# Mutating a nanobody against a gammaproteobacterial cytochrome c

The starting design was a 112-residue nanobody (VHH), modelled against a largely helical surface of cytochrome c from Gammaproteobacteria. All structures and binding outcomes here were computed, and none was checked by experiment. Residues are numbered sequentially along each chain, without an antibody numbering scheme.

Target sequence: MMSARTCLLMLVGFVLTVSQAAELEPELRVKQLMNGIITPATNTIWGAYQLETDAQWQELENAAYAVIGAANLLAIGGSAEGEAEAASTEQWQEFNAQMLAASRQVLAAVAARDEEALSDIGNNALYPPCEGCHQQFQNQ

Starting nanobody: EVQLVESGGGLVQAGGSLRLSCVASGIISKMPVLAWYRQPPGNERDWVATIFPRGSKYADSVKGRFTVSRDNAKNTLYLQMNSLEPEDTATYYCWDYAHDIWGQGTLVTVSS

Here is the predicted structure of the unmutated complex.
Amino acid sequence: MMSARTCLLMLVGFVLTVSQAAELEPELRVKQLMNGIITPATNTIWGAYQLETDAQWQELENAAYAVIGAANLLAIGGSAEGEAEAASTEQWQEFNAQMLAASRQVLAAVAARDEEALSDIGNNALYPPCEGCHQQFQNQ
Amino acid sequence: EVQLVESGGGLVQAGGSLRLSCVASGIISKMPVLAWYRQPPGNERDWVATIFPRGSKYADSVKGRFTVSRDNAKNTLYLQMNSLEPEDTATYYCWDYAHDIWGQGTLVTVSS
Repeated sequence: MMSARTCLLMLVGFVLTVSQAAELEPELRVKQLMNGIITPATNTIWGAYQLETDAQWQELENAAYAVIGAANLLAIGGSAEGEAEAASTEQWQEFNAQMLAASRQVLAAVAARDEEALSDIGNNALYPPCEGCHQQFQNQ
Repeated sequence: EVQLVESGGGLVQAGGSLRLSCVASGIISKMPVLAWYRQPPGNERDWVATIFPRGSKYADSVKGRFTVSRDNAKNTLYLQMNSLEPEDTATYYCWDYAHDIWGQGTLVTVSS
């Protein structure tokens, strides 16, 4: 008498619930993102001079936040023809990453209340990616 | 509306000097990033110099010869050009980053 104990293999189907974030679609043209957000914020950062009040430092902190948020949006390009395709290029992503990194340096300088570092960051870290992107992608 | 108007161009001998002016119709102190570009005949527009509230940057080809400056009271951006060479022959433009606005240009011709 062979007693076969049938081991019931419970196949627990592990359903990986992949949370799918909604695909972002560009709502703004690149020029609108530039004019409405990036240019005013970068103008505030470069305009930083003789900083005397907490309100002035807060304005710079908020400008850096604006550039960081806009860099995330700029990563998908814009709603105008060809702008999403331009954003898929390595050059576009590289300039955008440099702008993002410079904005983080701005936050560090603000936290330190270091106006000299802020001036150096604006001139040497923030300006180059702005210039490079405009020269390569702003053909009219 | 902001407008930029360049002036001070002309014919100059090699080794000579010129001072260009760019007068803004707006308040120049609200334009922290201002630049000079030039377009040599038959060529693309080249960057020359950029001025910030603190400090300036120059193209290698003009370092030590050109000086960018601003006078906020006169709403004017300047380019002092010394030791001019024939290769400096171009139409010179000023540019305001904040408004993405160009002047109409001023012609500099450097003869040998």

The nanobody's CDR1 (P32, V33) and CDR2 (T50, F52, P53) sat against a patch around target W46 and Y127, while R54 and K57 of CDR2 made polar contacts. In CDR3, Y97 lay against target T39, T42 and W46, and D100 hydrogen-bonded to target Q138. Framework residue Y37 hydrogen-bonded to target E131. Each round mutated the working design, the best-ranked sequence up to that point, and was compared with it.

Round 1. F52M replaced the CDR2 phenylalanine that packed against target W46, N123 and Y127. The variant was a far poorer predicted binder and could not be placed on the target with confidence. A flexible methionine probably could not reproduce the broad, flat face that the ring offered these residues.

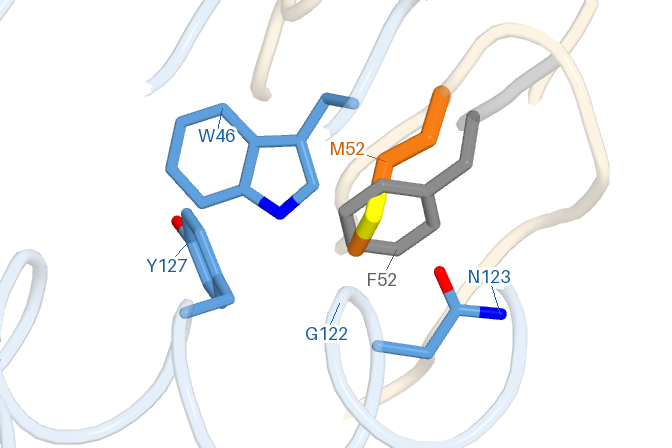
F52M beside target W46, N123 and Y127, with the old side chain in gray, the new one in orange and target residues in blue. Here and below, any dashes link polar atoms that lie close in one sampled model; the text goes by what most predictions agree on, which may be fewer bonds.

Round 2. R54H/A98W changed an arginine that lay against target Y49, formed a salt bridge with E115 and made a backbone hydrogen bond with N123, along with an alanine that only grazed target T39 and N43. The pair ranked far worse, with no reliable pose. Histidine is short and mostly uncharged, and tryptophan needs much more room than alanine, so either could have been responsible.

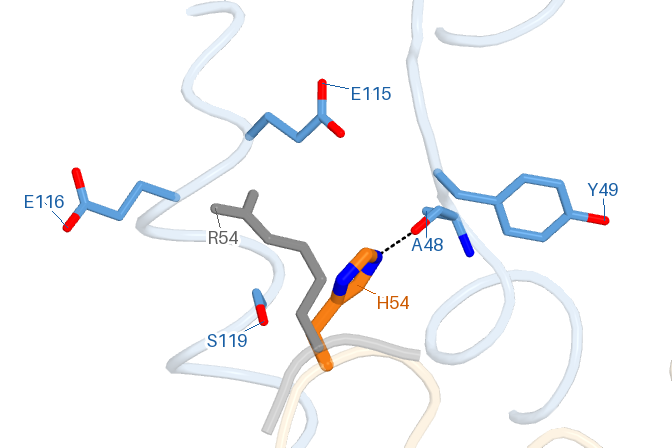
R54H near target Y49, E115 and S119.

Round 3. F52W/R54Y enlarged the ring lying against target W46 and Y127 and replaced the arginine paired with target E115. These mutations were predicted to impair binding severely, and the model settled on no convincing complex. Crowding at position 52 and loss of charge at 54 were both plausible causes.

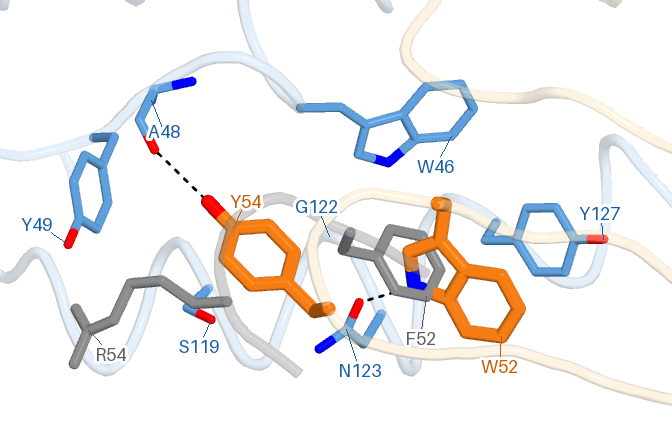
F52W/R54Y among target W46, Y49, N123 and Y127.

Round 4. K30N/P32L altered two CDR1 residues: a lysine that brushed target N43 and a proline that packed against target N43, W46 and G47. This variant ranked better and became the working design. N30 still only brushed target N43, and L32 kept N43 alone of the proline's partners. Elsewhere, nanobody Y37 gained contact with target Q135, and nanobody W95 with target H134. The local contacts did not explain the gain, which may have come from a small shift in how the nanobody sat.

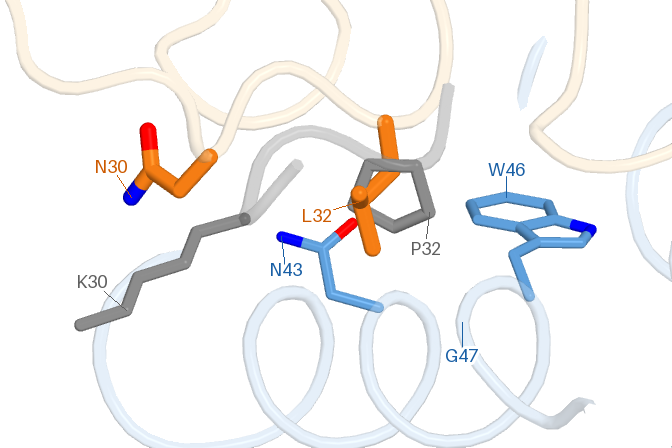
K30N/P32L beside target N43, W46 and G47.

Round 5. V33Q/R54Y exchanged the valine touching target W46 and Y127 for glutamine, and the salt-bridging arginine for tyrosine. The result was a much poorer predicted binder whose position on the target was uncertain. A polar amide may have suited the aromatic patch badly, and tyrosine could not supply a positive charge for target E115.

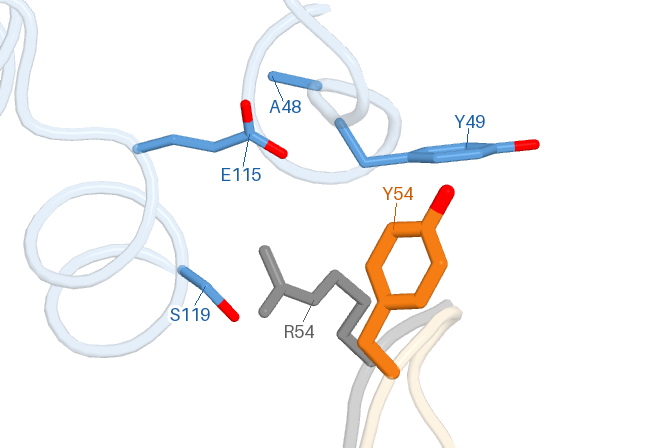
R54Y near target Y49 and E115, with the variant laid onto the earlier design's pose.

Round 6. F52K/R54H removed both the ring against target W46 and Y127 and the arginine reaching target E115. It ranked far below the working design and yielded no dependable pose. Lysine kept a positive charge in the loop, but at a position where burial against aromatic rings would probably be costly. Its effect could not be separated from that of the histidine.

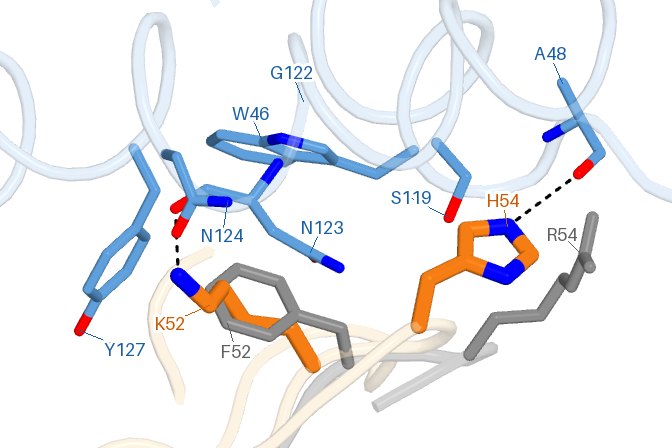
F52K/R54H among target W46, S119, N123 and Y127.

Round 7. T50I/P53Y replaced a threonine that touched and hydrogen-bonded to target Y127, and a proline resting on target W46. Binding was predicted to be greatly impaired, and no trustworthy complex emerged. Isoleucine lacks the hydroxyl for that bond, while tyrosine adds bulk and removes a backbone constraint that may have shaped CDR2.

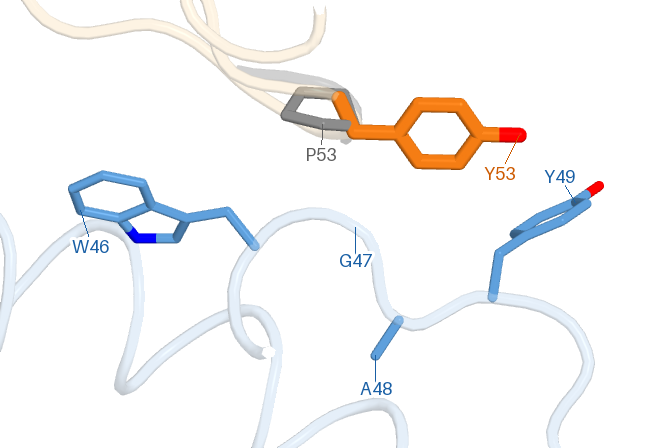
P53Y beside target W46, G47, A48 and Y49.

Round 8. T50L/Y97M changed the same threonine at target Y127, together with the CDR3 tyrosine that packed against target T39, T42, W46 and H134 and hydrogen-bonded to T42. The variant ranked about level with the working design, which was retained. L50 touched target Y127 without a hydrogen bond, while M97 lay against target W46, Y127 and C130 and made a backbone hydrogen bond with H134. Nanobody K57 gained a bond to the backbone of target N123, and nanobody Y37 lost contact with target Q135. Gains and losses apparently balanced, so neither original side-chain hydrogen bond seemed indispensable.

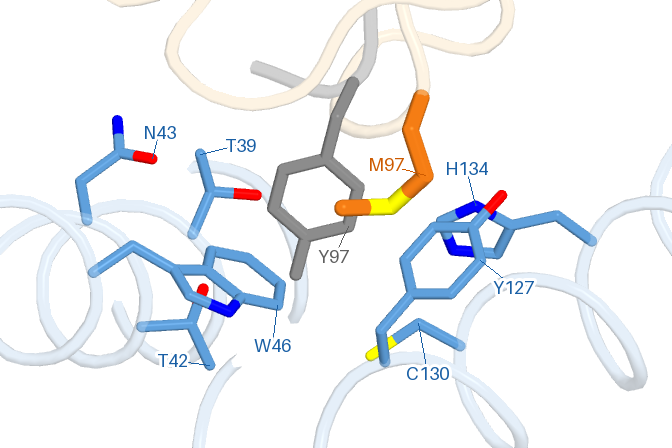
Y97M among target T39, T42, W46, Y127, C130 and H134.

Round 9. F52L put a branched aliphatic side chain in place of the ring contacting target W46, N123 and Y127. It was a poorer predicted binder, although it still had a defined pose. L52 kept target W46 and Y127 but lost N123, while nanobody V33 lost target Y127 and nanobody Y37 lost target Q135. New backbone hydrogen bonds from nanobody R45 and W47 to target Q135, and a salt bridge from nanobody D100 to target K31, did not compensate. As with methionine, hydrophobicity without the ring's shape appeared insufficient.

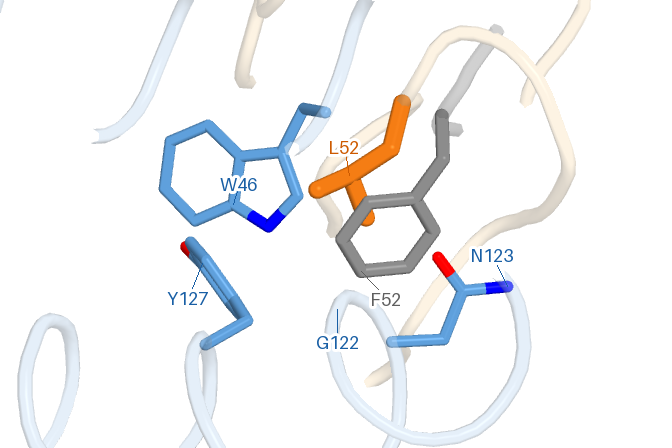
F52L beside target W46, N123 and Y127.

Round 10. V33I/F52Y added a carbon and a hydroxyl, respectively, to two residues that both packed against target W46 and Y127. The variant ranked far worse and could not be reliably positioned. Both mutations were conservative, which suggested that this patch had little spare room, though either might have caused the loss.

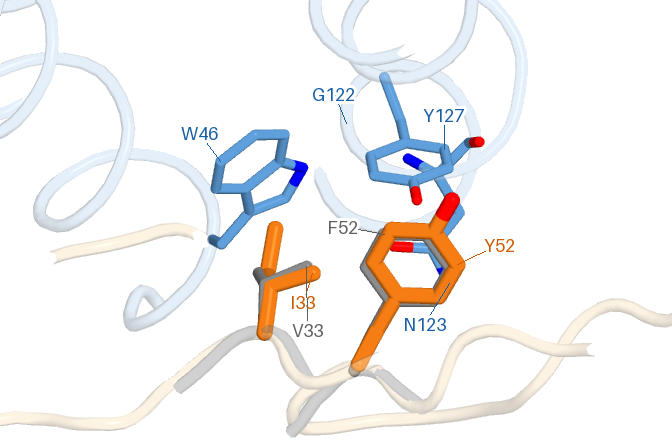
V33I/F52Y against target W46, N123 and Y127, with the variant laid onto the earlier design's pose.

Round 11. V33L/F52L placed leucine at both of these positions facing target W46 and Y127. The combination was predicted to impair binding heavily, leaving no credible pose. Because F52L alone had kept a pose, V33L evidently added to the damage, perhaps because leucine is longer and branches differently from valine.

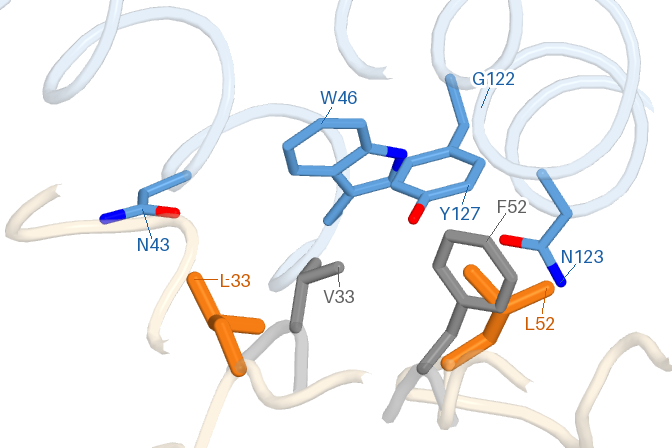
V33L/F52L near target N43, W46, N123 and Y127.

Round 12. W95V/Y97L removed two CDR3 rings: the tryptophan against target Y127 and H134, and the tyrosine spanning target T39, T42, W46 and H134. This variant ranked worse. V95 made no lasting target contact, and L97 touched only target E131 and H134, with no hydrogen bond to T42. Nanobody A98 and H99 picked up contacts with target T39, and nanobody R45 made a backbone bond with target Q135 as Y37 lost that residue. The smaller side chains probably left too much of the surface uncovered.

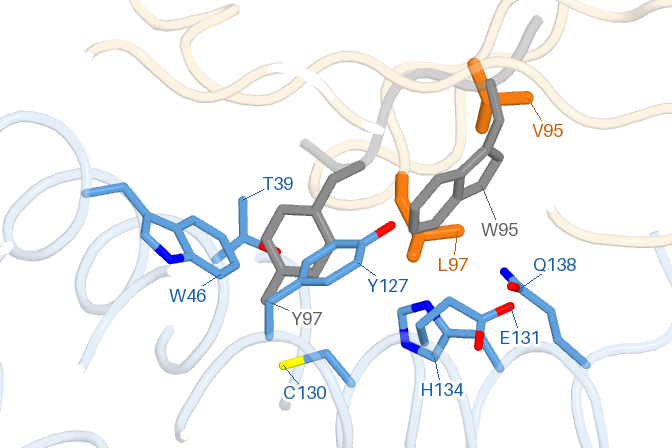
W95V/Y97L among target T39, W46, Y127, E131 and H134.

Round 13. R54K/W95Y substituted related residues for the arginine at target Y49, E115 and N123 and the tryptophan at target Y127 and H134. It was a far poorer predicted binder, with no well-defined placement. Lysine preserved the charge, so arginine's reach and flat guanidinium group may have mattered, but the smaller ring at 95 could also have been at fault.

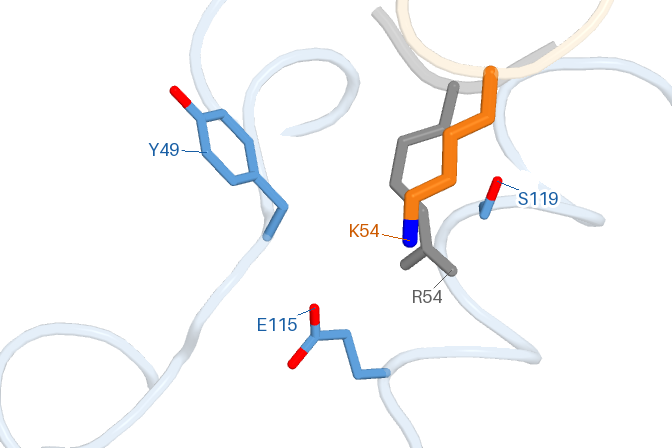
R54K near target Y49, E115 and S119.

Round 14. K57I replaced the CDR2 lysine that hydrogen-bonded to target N124. This mutation was predicted to improve binding and was carried into the working design. I57 gave up the hydrogen bond and packed against target Y127. Nonpolar contact with that ring was probably worth more than a polar bond made by a long, flexible side chain.

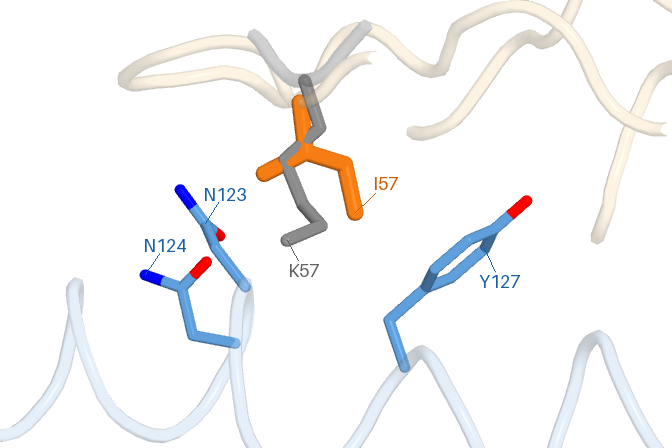
K57I beside target N123, N124 and Y127.

Round 15. F52Y/R54V added a hydroxyl to the ring at target W46, N123 and Y127, and swapped the arginine at target Y49 and E115 for valine. The pair ranked much worse, and its pose was unresolved. Valine could not form the salt bridge, and the hydroxyl may have fitted poorly, but neither was tested alone.

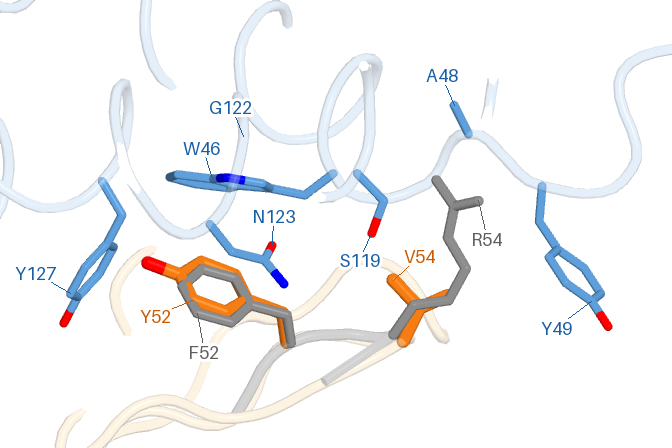
F52Y/R54V among target W46, Y49, N123 and Y127, with the variant laid onto the earlier design's pose.

Round 16. P53W/R54Y introduced large rings in place of the proline on target W46 and the arginine paired with target E115. The variant was a far poorer predicted binder and gave no reliable complex. The two rings may have distorted the CDR2 turn, besides removing its positive charge.

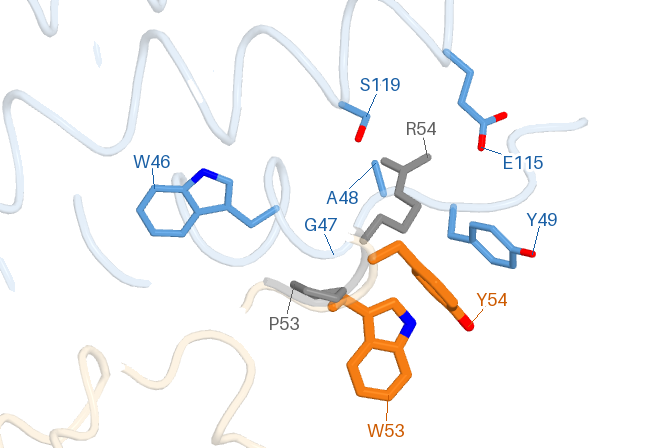
P53W/R54Y near target W46, Y49 and E115.

Round 17. L34M/Y97W changed a CDR1 leucine with no persistent target contact, and the tyrosine that then touched target T39, W46 and H134 and hydrogen-bonded to T42. It ranked better, and both mutations entered the working design. The nanobody's M34 remained clear of the target. W97 packed against the target's own M34 as well as W46, C130 and H134, and retained the T42 hydrogen bond, while nanobody W95 lost target H134. The larger indole plausibly filled the space between the helices more fully, though an indirect effect of L34M could not be excluded.

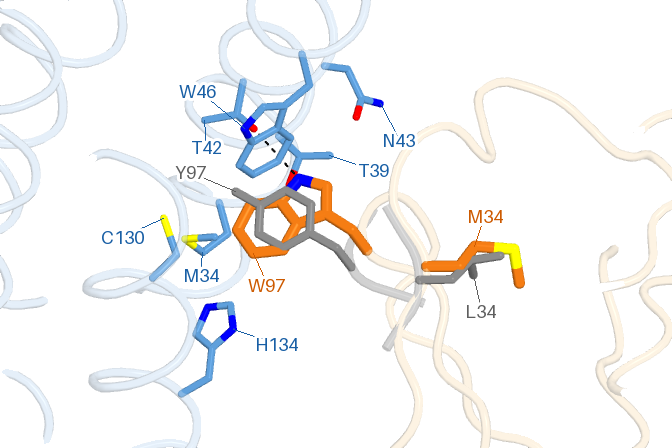
L34M/Y97W, shown with target M34, T42, W46, C130 and H134.

Round 18. I28T/A98S altered a CDR1 isoleucine that made no sustained target contact and the CDR3 alanine at the fringe of target T39 and N43. The variant was a better predicted binder and replaced the working design. T28 stayed off the target, whereas S98 hydrogen-bonded to target N43. A small hydroxyl beside that amide was the likelier explanation, although the two mutations were not separated.

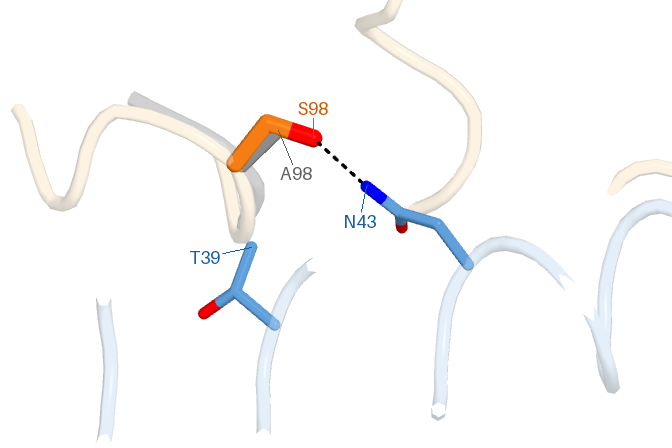
A98S beside target T39 and N43.

The round 18 variant was the best overall. It carried I28T/K30N/P32L/L34M/K57I/Y97W/A98S, ranked far better than the starting design and had a confidently predicted interface.

Final nanobody: EVQLVESGGGLVQAGGSLRLSCVASGITSNMLVMAWYRQPPGNERDWVATIFPRGSIYADSVKGRFTVSRDNAKNTLYLQMNSLEPEDTATYYCWDWSHDIWGQGTLVTVSS

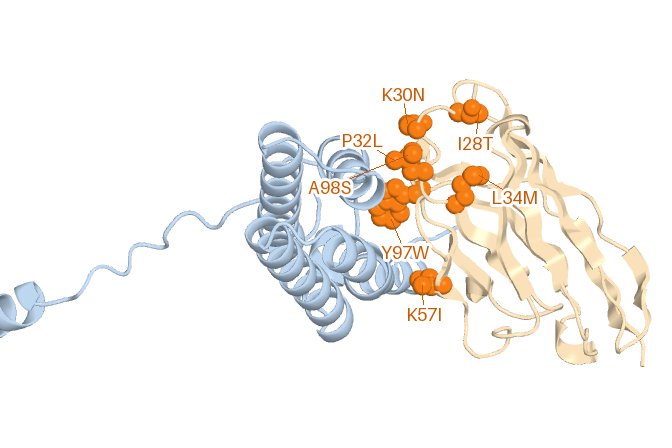
The final complex, with the target in pale blue, the nanobody in pale orange and side chains that differ from the start as orange spheres.

For this target, the predictions favored close nonpolar packing on W46 and Y127, supplied by the nanobody's compact V33, aromatic F52 and rigid P53, with T50 also against target Y127 and a hydrophobic residue at 57 extending the contact. They favored arginine at nanobody position 54, facing target Y49 and E115, although that position was only ever mutated alongside another. In CDR3, they favored tryptophan at 97, spanning target M34, T39, T42, W46, C130 and H134, and a small hydrogen-bonding residue at 98 for target N43, which nanobody L32 also touched. Around this core, the best design paired its Y37 with target E131, and its D100 with target K31 and Q138.

The predictions argued against replacing nanobody F52, enlarging V33 or P53, exchanging R54, or shrinking both CDR3 rings at once. Every variant altered at 33, 52, 53 or 54 ranked worse, and the predicted gains came from leaving that core intact and adjusting the residues around it.